# Side-chain changes in a minibinder against a pyridoxamine 5'-phosphate oxidase family protein

The target is a pyridoxamine 5'-phosphate oxidase family protein from Bacillota.

Target sequence: METEFEKQQALFWQQVGEHGCMVLSTSLHDEVTSRMMSFLLLEGELWFQTDRRFQKYRQLRENPRVSLCRDNMTIQGLCREVGRPSDNPAFCEKYRQFFSRSYRLYTGLEEERLFAITPVKAQKWMYDEDGQPYVETLDFRQRVYEKEAYPCQKSSCPSF

Starting binder sequence: MKIRVEIDVNGQFIEILAENVTEEEKEKLKEKGKEILKKEPYLSSDTVGFYLEEFLEEIRNES

Folding the sequences together gives this model.
């Protein structure tokens, strides 16, 4: 029998998709930078490549903590360097299929490095049918799903 | 030698590798980046950066 966490994790990954773009935020010494990155979802981790000469690489070398954002979804994770993307056939097969332009331009470059993000916590900001805000949270370390309403003034919600 | 240059395009941090980028060139790169993202808003930053590097080469080669 599937746990509630496992059910909600599957739904969350379905919304994220096997491939897509999310905003990646990286930081080091109080400097936070963010940019759009292309990701593959492989075995419950989000994979991407980038050039080791960029600031984001330098930040990730020293601080593995990252945040991802798309639409109403956020993911906090730990990012690790895996090696060169050209040395990973499973990554290359999917990346060539879904991000063929980036694959042709970058994947074979000596300076390109492959990263995997292990999720720690994921959240969705939601509104119920009455317009009341709530948050769904997946805690990947504790394997707990929570749904928590935000307090608001119900009398301020229009009936339309 | 080529060094890292950041271009802020509508709040997105785009990184390129280039030599001796002037402030005038940086402004042209920002405007080009806005144009690219208006047409293809979900391009990865590395891909936008590649197109900006190509654009920089084009404007430098037209002198």
């Amino acid at each position: 029998m599937e746990t509630e966490f496992e059910k909600q994790q599957a739904l969350f990954w379905q919304q994220v998709g096997e491939h897509g773009c999310m905003v990646l935020s990286t930081s080091l010494h109080d400097e936070v930078t963010s940019r759009m990155m292309s990701f593959l979802l492989l075995e419950g981790e989000l994979w991407f490549q980038t050039d080791r000469r960029f600031q984001k690489y330098r930040q990730l070398r020293e601080n593995p903590r990252v945040s991802l954002c798309r639409d109403n979804m956020t993911i906090q994770g730990l990012c690790r360097e895996v090696g060169r993307p050209s040395d990973n056939p499973a990554f290359c097969e999917k990346y060539r299929q879904f991000f063929s332009r980036s694959y042709r331009l970058y994947t074979g470059l000596e300076e390109e490095r492959l990263f995997a993000i292990t999720p720690v916590k994921a959240q969705k900001w939601m509104y119920d049918e009455d317009g009341q805000p709530y948050v769904e949270t997946l805690d990947f370390r504790q394997r707990v799903y929570e749904k928590e309403a935000y307090p608001c003034q119900k009398s301020s919600c229009p009936s339309f | 030698m080529k060094i890292r240059v950041e271009i802020d395009v509508n709040g997105q941090f785009i990184e390129i590798l280039a030599e001796n980028v002037t402030e005038e060139e940086k402004e042209k790169l920002k405007e080009k980046g806005k144009e690219i993202l208006k047409k293809e808003p979900y391009l990865s930053s590395d891909t936008v950066g590649f197109y900006l590097e190509e654009f920089l080469e084009e404007i430098r080669n037209e002198s």

All structures and effects here come from a model's prediction and assessment of the interface, not from measurement.

## 1. S45→Q/F50→M

In the binder's second helix, S45 rests against target R35 and hydrogen-bonds to the backbone of target M36, while F50 contacts target L105 and Y106. Changing both is computed to be strongly unfavorable, so the start remains the running best. The variant has no reliable placement. Glutamine may be too long for serine's spot, but either change could be responsible.

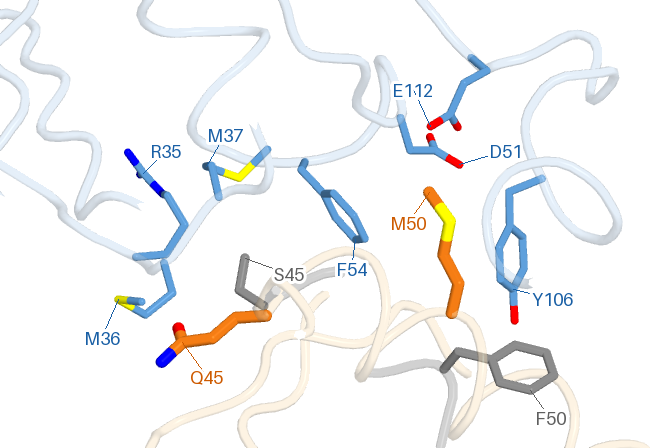
S45→Q/F50→M near target R35, M36 and Y106, with old side chains gray, new ones orange and target residues blue. These views use one predicted model apiece and draw its polar contacts as dashes; only those that persist from model to model count as bonds in the text.

## 2. E15→A/D46→E

Binder E15 and D46 both form salt bridges with target K56. E15 also hydrogen-bonds to the target backbone at Q55 and K56, and D46 to target T50. The predicted effect is strongly negative, and the binding geometry becomes uncertain. Removing one carboxylate and pushing the other outward plausibly disrupts this polar network.

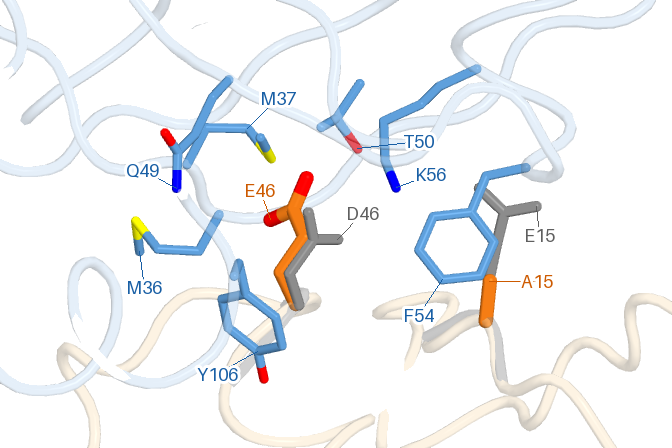
E15→A/D46→E, overlaid on the earlier pose, near target T50, F54 and K56.

## 3. R4→S

On the binder's first strand, R4 lies against target F54 and Q55, close to the positive charge of target R58. Serine is computed to be strongly favorable, and this variant becomes the running best. S4 keeps only the F54 contact, so the gain probably comes from relieving charge repulsion or crowding.

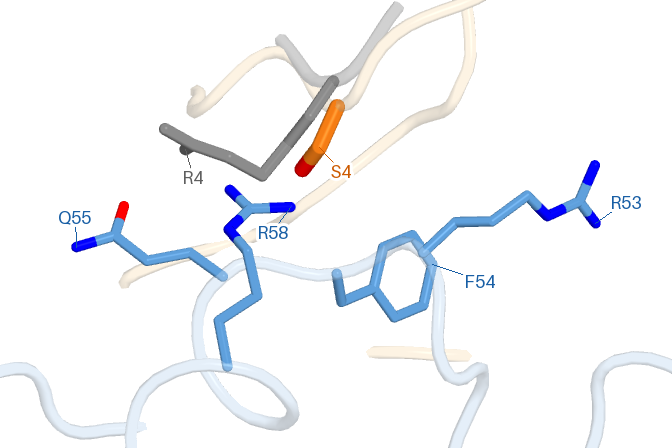
R4→S beside target F54, Q55 and R58.

## 4. F13→Y/F50→V

F13, on the binder's second strand, pairs backbones with target S34 and touches target T33 and Q55. Binder F50 covers target L105 and Y106. The predicted effect is positive, and both changes are carried forward.

Y13 gives up Q55, and V50 gives up Y106. Elsewhere, binder Y42 settles onto target C21 and M36, and binder T47 gains a hydrogen bond to target Y106 as binder D46 loses one. The binder may sit better overall, though neither change can be credited alone.

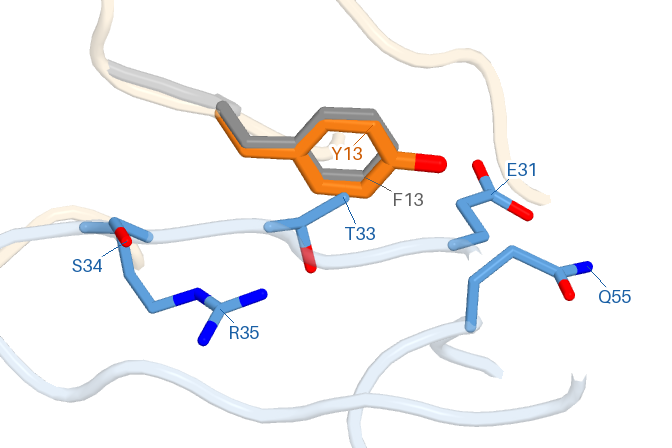
F13→Y near target T33, S34 and Q55.

## 5. L17→K

L17, further along the binder's second strand, nestles against target R53 and F54. Lysine is computed to be highly unfavorable. It retains both contacts and adds a salt bridge to target D51, but brings positive charge close to R53, and binder Y42 loses its packing. Repulsion and the cost of partly burying a charge may outweigh the new bridge.

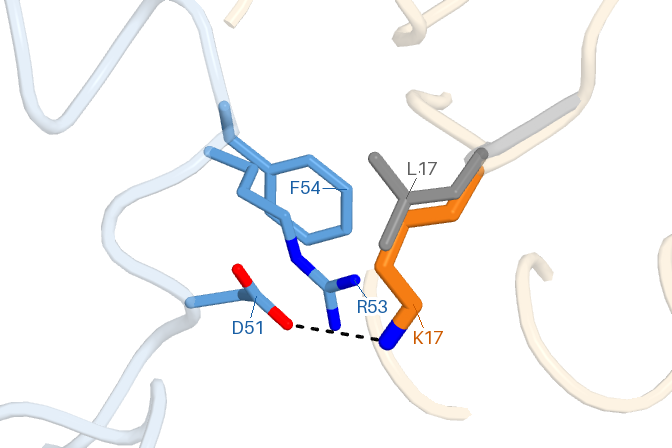
L17→K among target D51, R53 and F54.

## 6. E6→R/Y42→V

Binder E6 only grazes target Q55, whereas Y42, in a binder loop, lies on target C21 and M36. This pair has a large negative predicted effect, and the model cannot place the variant reliably. Valine may be too short to cover tyrosine's patch, or arginine may be unwelcome on the first strand.

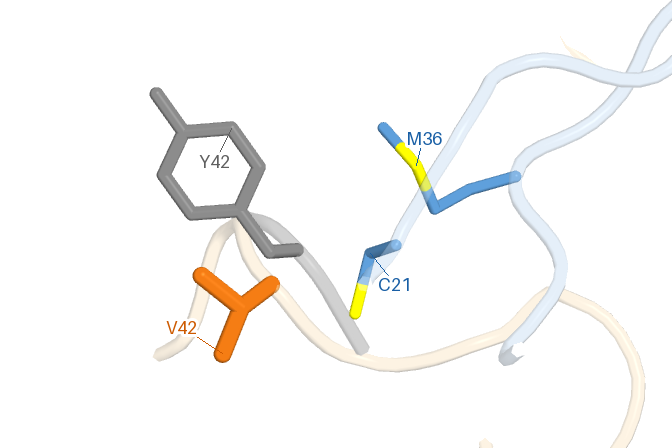
Y42→V, overlaid on the earlier pose, beside target C21 and M36.

## 7. E6→Q

Here binder E6, with its marginal contact to target Q55, changes alone. The predicted effect is essentially neutral, and the running best keeps glutamate. Glutamine also just brushes Q55, while binder Y42 slips off target M36. The negative charge at position 6 appears dispensable.

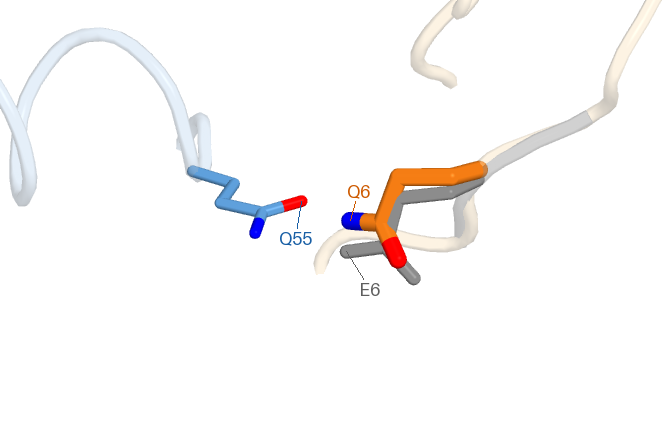
E6→Q next to target Q55.

## 8. E15→K/L17→F

Binder E15 pairs with target K56, and its strand neighbor L17 leans on target R53 and F54. The variant is computed to be very unfavorable, with no dependable pose. A lysine facing K56 would turn attraction into repulsion, although the bulkier phenylalanine may also contribute.

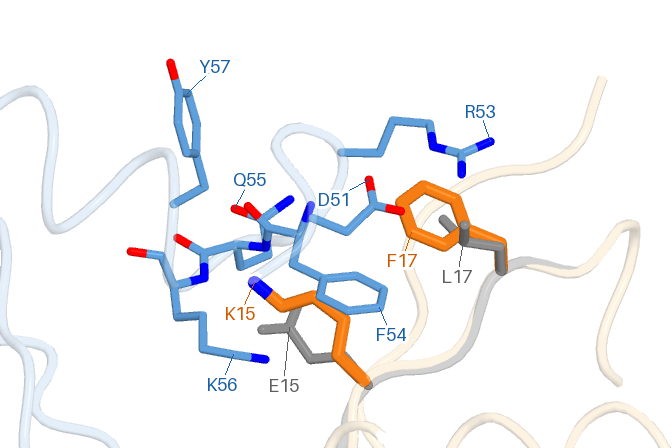
E15→K/L17→F, overlaid on the earlier pose, near target R53, F54 and K56.

## 9. E6→K

Binder E6, at the fringe of target Q55, now has its charge reversed. The predicted effect is strongly negative. Yet K6 forms a salt bridge with target E31 and a hydrogen bond with Q55, so its own contacts do not explain the result. Binder Y42 loses target C21 and M36, which may point to a cost elsewhere.

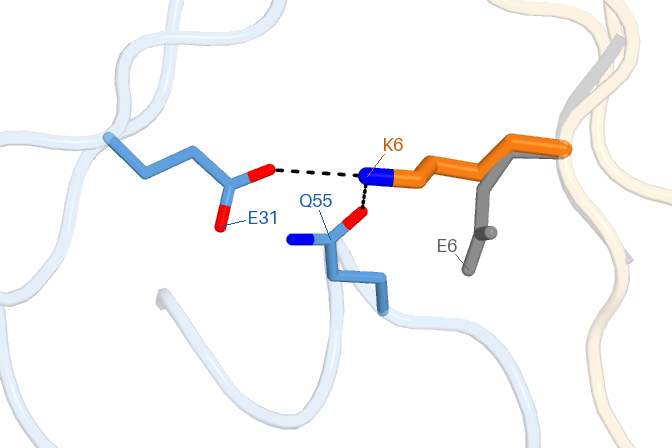
E6→K with target E31 and Q55.

## 10. L17→H/D46→T

Binder L17 touches target R53 and F54, while binder D46 links target T50 and K56 and lies against F54 and Y106. Replacing both is computed to be strongly unfavorable.

H17 hydrogen-bonds to target D51, but T46 keeps only the Y106 contact. The binder shifts, and its E40 loses a salt bridge to target R101. Losing the aspartate anchor is a plausible cause, though histidine's share is unknown.

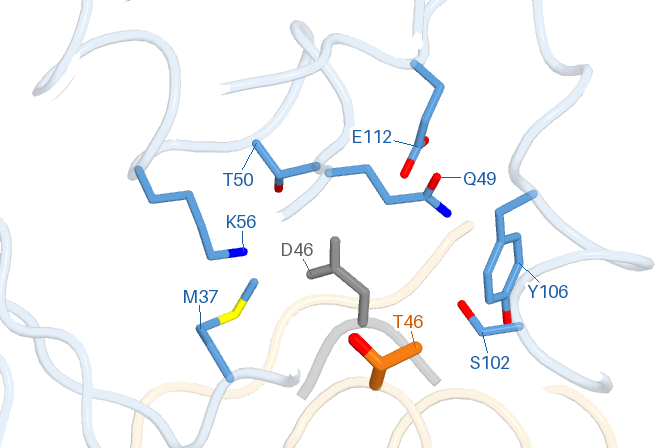
D46→T near target T50, K56 and Y106.

## 11. E15→D/Y42→R

Binder E15 reaches the target backbone at both Q55 and K56, and binder Y42 covers target C21 and M36. The predicted effect is negative and large. The shorter D15 keeps the K56 salt bridge but loses the bond to that residue's backbone, and R42 hardly reaches the sulfur-containing pair. Reduced reach, lost nonpolar packing or both could account for this.

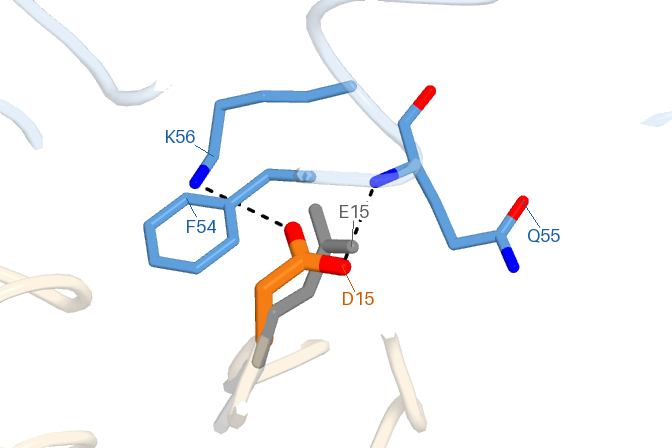
E15→D beside target F54, Q55 and K56.

## 12. Y13→T/S44→D

Binder Y13 touches target T33 and pairs backbones with S34. In the binder's loop, S44 only skims target M36, M37, S38 and Y106. The variant is computed to be favorable and becomes the running best.

T13 preserves tyrosine's contacts, while D44 fits against M37 and S38 and hydrogen-bonds to S38 and Y106. Those bonds may help, as may threonine's preference for strands, but this variant cannot separate the two.

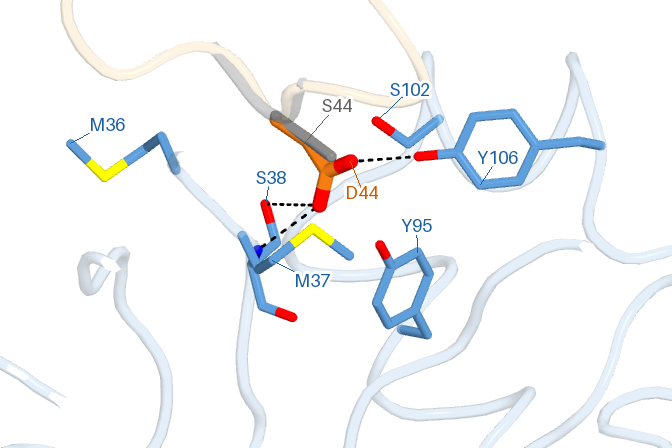
S44→D near target M37, S38 and Y106.

## 13. S4→R/D44→S

Binder S4 touches target F54, and binder D44 bonds to target S38 and Y106. Restoring both starting residues has a strongly negative predicted effect and leaves no trustworthy pose. Arginine may again be repelled by target R58, while serine probably gives up the loop's hydrogen bonds.

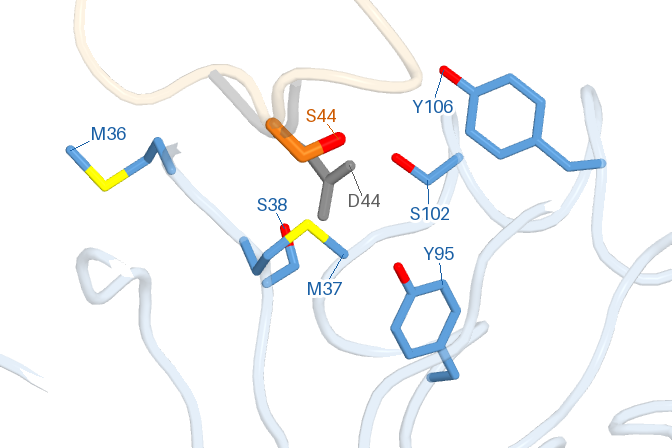
D44→S beside target M37, S38 and Y106.

## 14. T13→Y/D46→V

Binder T13 sits by target T33 and S34, and binder D46 engages target T50 and K56. The combination is computed to be highly unfavorable, and its placement is unresolved. Tyrosine at 13 is tolerated in variant 4, so suspicion falls on valine, whose side chain can form neither a hydrogen bond nor a salt bridge.

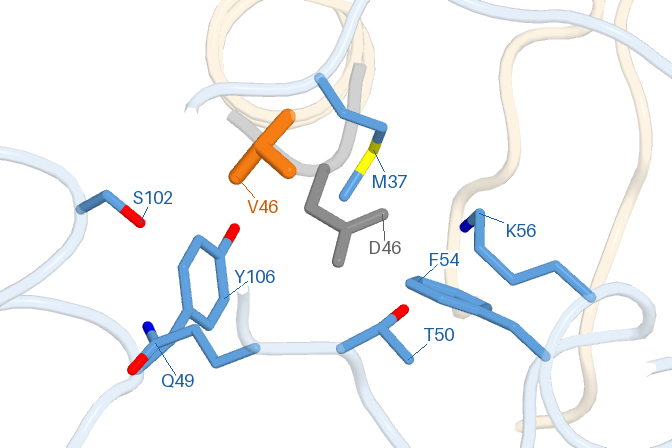
D46→V among target T50, F54, K56 and Y106.

## 15. L17→K/T47→I

Binder L17 rests on target R53 and F54, and binder T47 hydrogen-bonds to target S102 and Y106. The predicted effect is negative. K17 again pairs with target D51 beside the like-charged R53, and I47 trades hydrogen bonds for packing against target R101, S102 and Y106. Given variant 5, lysine could explain the loss, leaving isoleucine's own effect unclear.

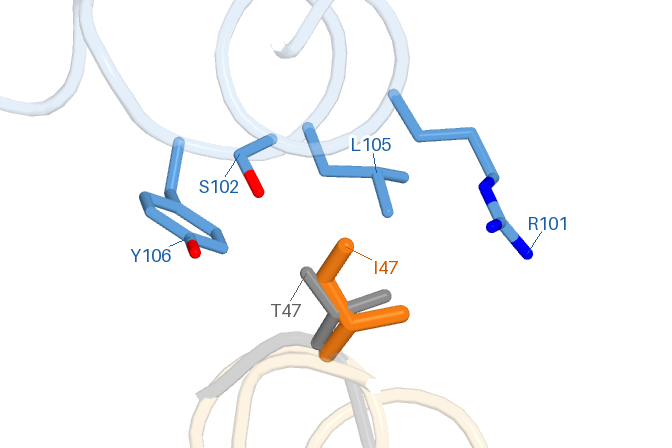
T47→I near target R101, S102 and Y106.

## 16. D44→S

Binder D44, bonded to target S38 and Y106, now reverts alone. The change is computed to be about neutral, and the running best keeps aspartate. S44 makes only glancing contacts, so those bonds seem to add little. By inference, T13 matters more to the gain in variant 12, and R4 to the loss in variant 13.

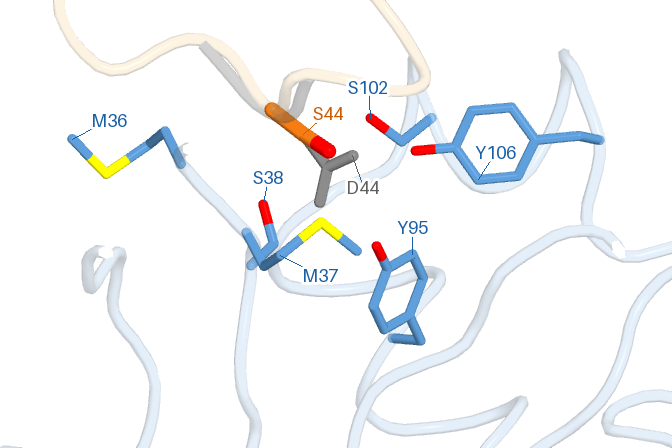
D44→S with target M36, M37, S38 and Y106.

## 17. I16→P

I16, on the binder's second strand, makes only faint contact with target F54. The predicted effect is roughly neutral, and isoleucine stays. P16 has no consistent target contact, while binder E6 gains a salt bridge to target R58. Proline usually disrupts strands, and the contacts do not explain why it is tolerated here.

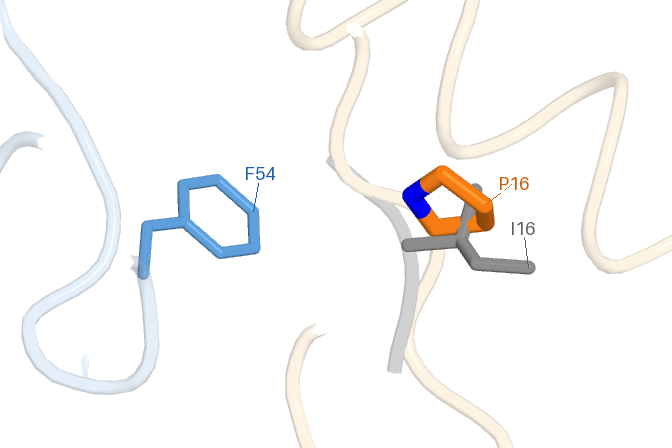
I16→P near target F54.

## What this target wants from a binder

The best design is variant 12, which carries R4→S/F13→T/S44→D/F50→V. Relative to the start, it is computed to be strongly favorable, with a confidently predicted interface.

Final binder sequence: MKISVEIDVNGQTIEILAENVTEEEKEKLKEKGKEILKKEPYLDSDTVGVYLEEFLEEIRNES

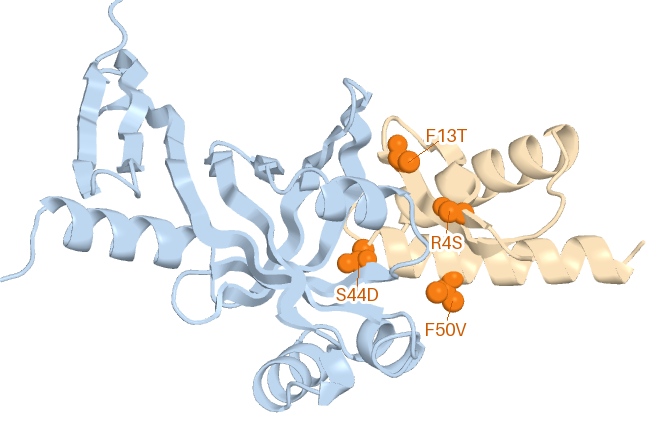
The final complex, with the target pale blue, the binder pale orange and side chains that differ from the start as orange spheres.

The predictions favor two acidic binder residues around target K56: glutamate at 15 and aspartate at 46. Every variant altering either fares much worse, even with charge preserved, although each also carries a second change. Nearby, they favor leucine at binder position 17 against target R53 and F54, and a small neutral residue at 4.

Binder T13 and S45 hold the target backbone at S34 and M36, and binder Y42 and V50 cover nonpolar patches at target C21, M36 and L105. Binder T47 hydrogen-bonds to target S102 and Y106, while binder E40 and Y51 engage target R101. These roles rest on modelled contacts more than on isolated changes. The binder also tolerates glutamine at 6, proline at 16 and serine at 44.

The clearest thing to avoid, according to the predictions, is positive charge at binder positions 4, 6 and 17, near the target's basic stretch from R53 to R58. Lysine at 6 or 17 is disfavored even when it gains a salt bridge.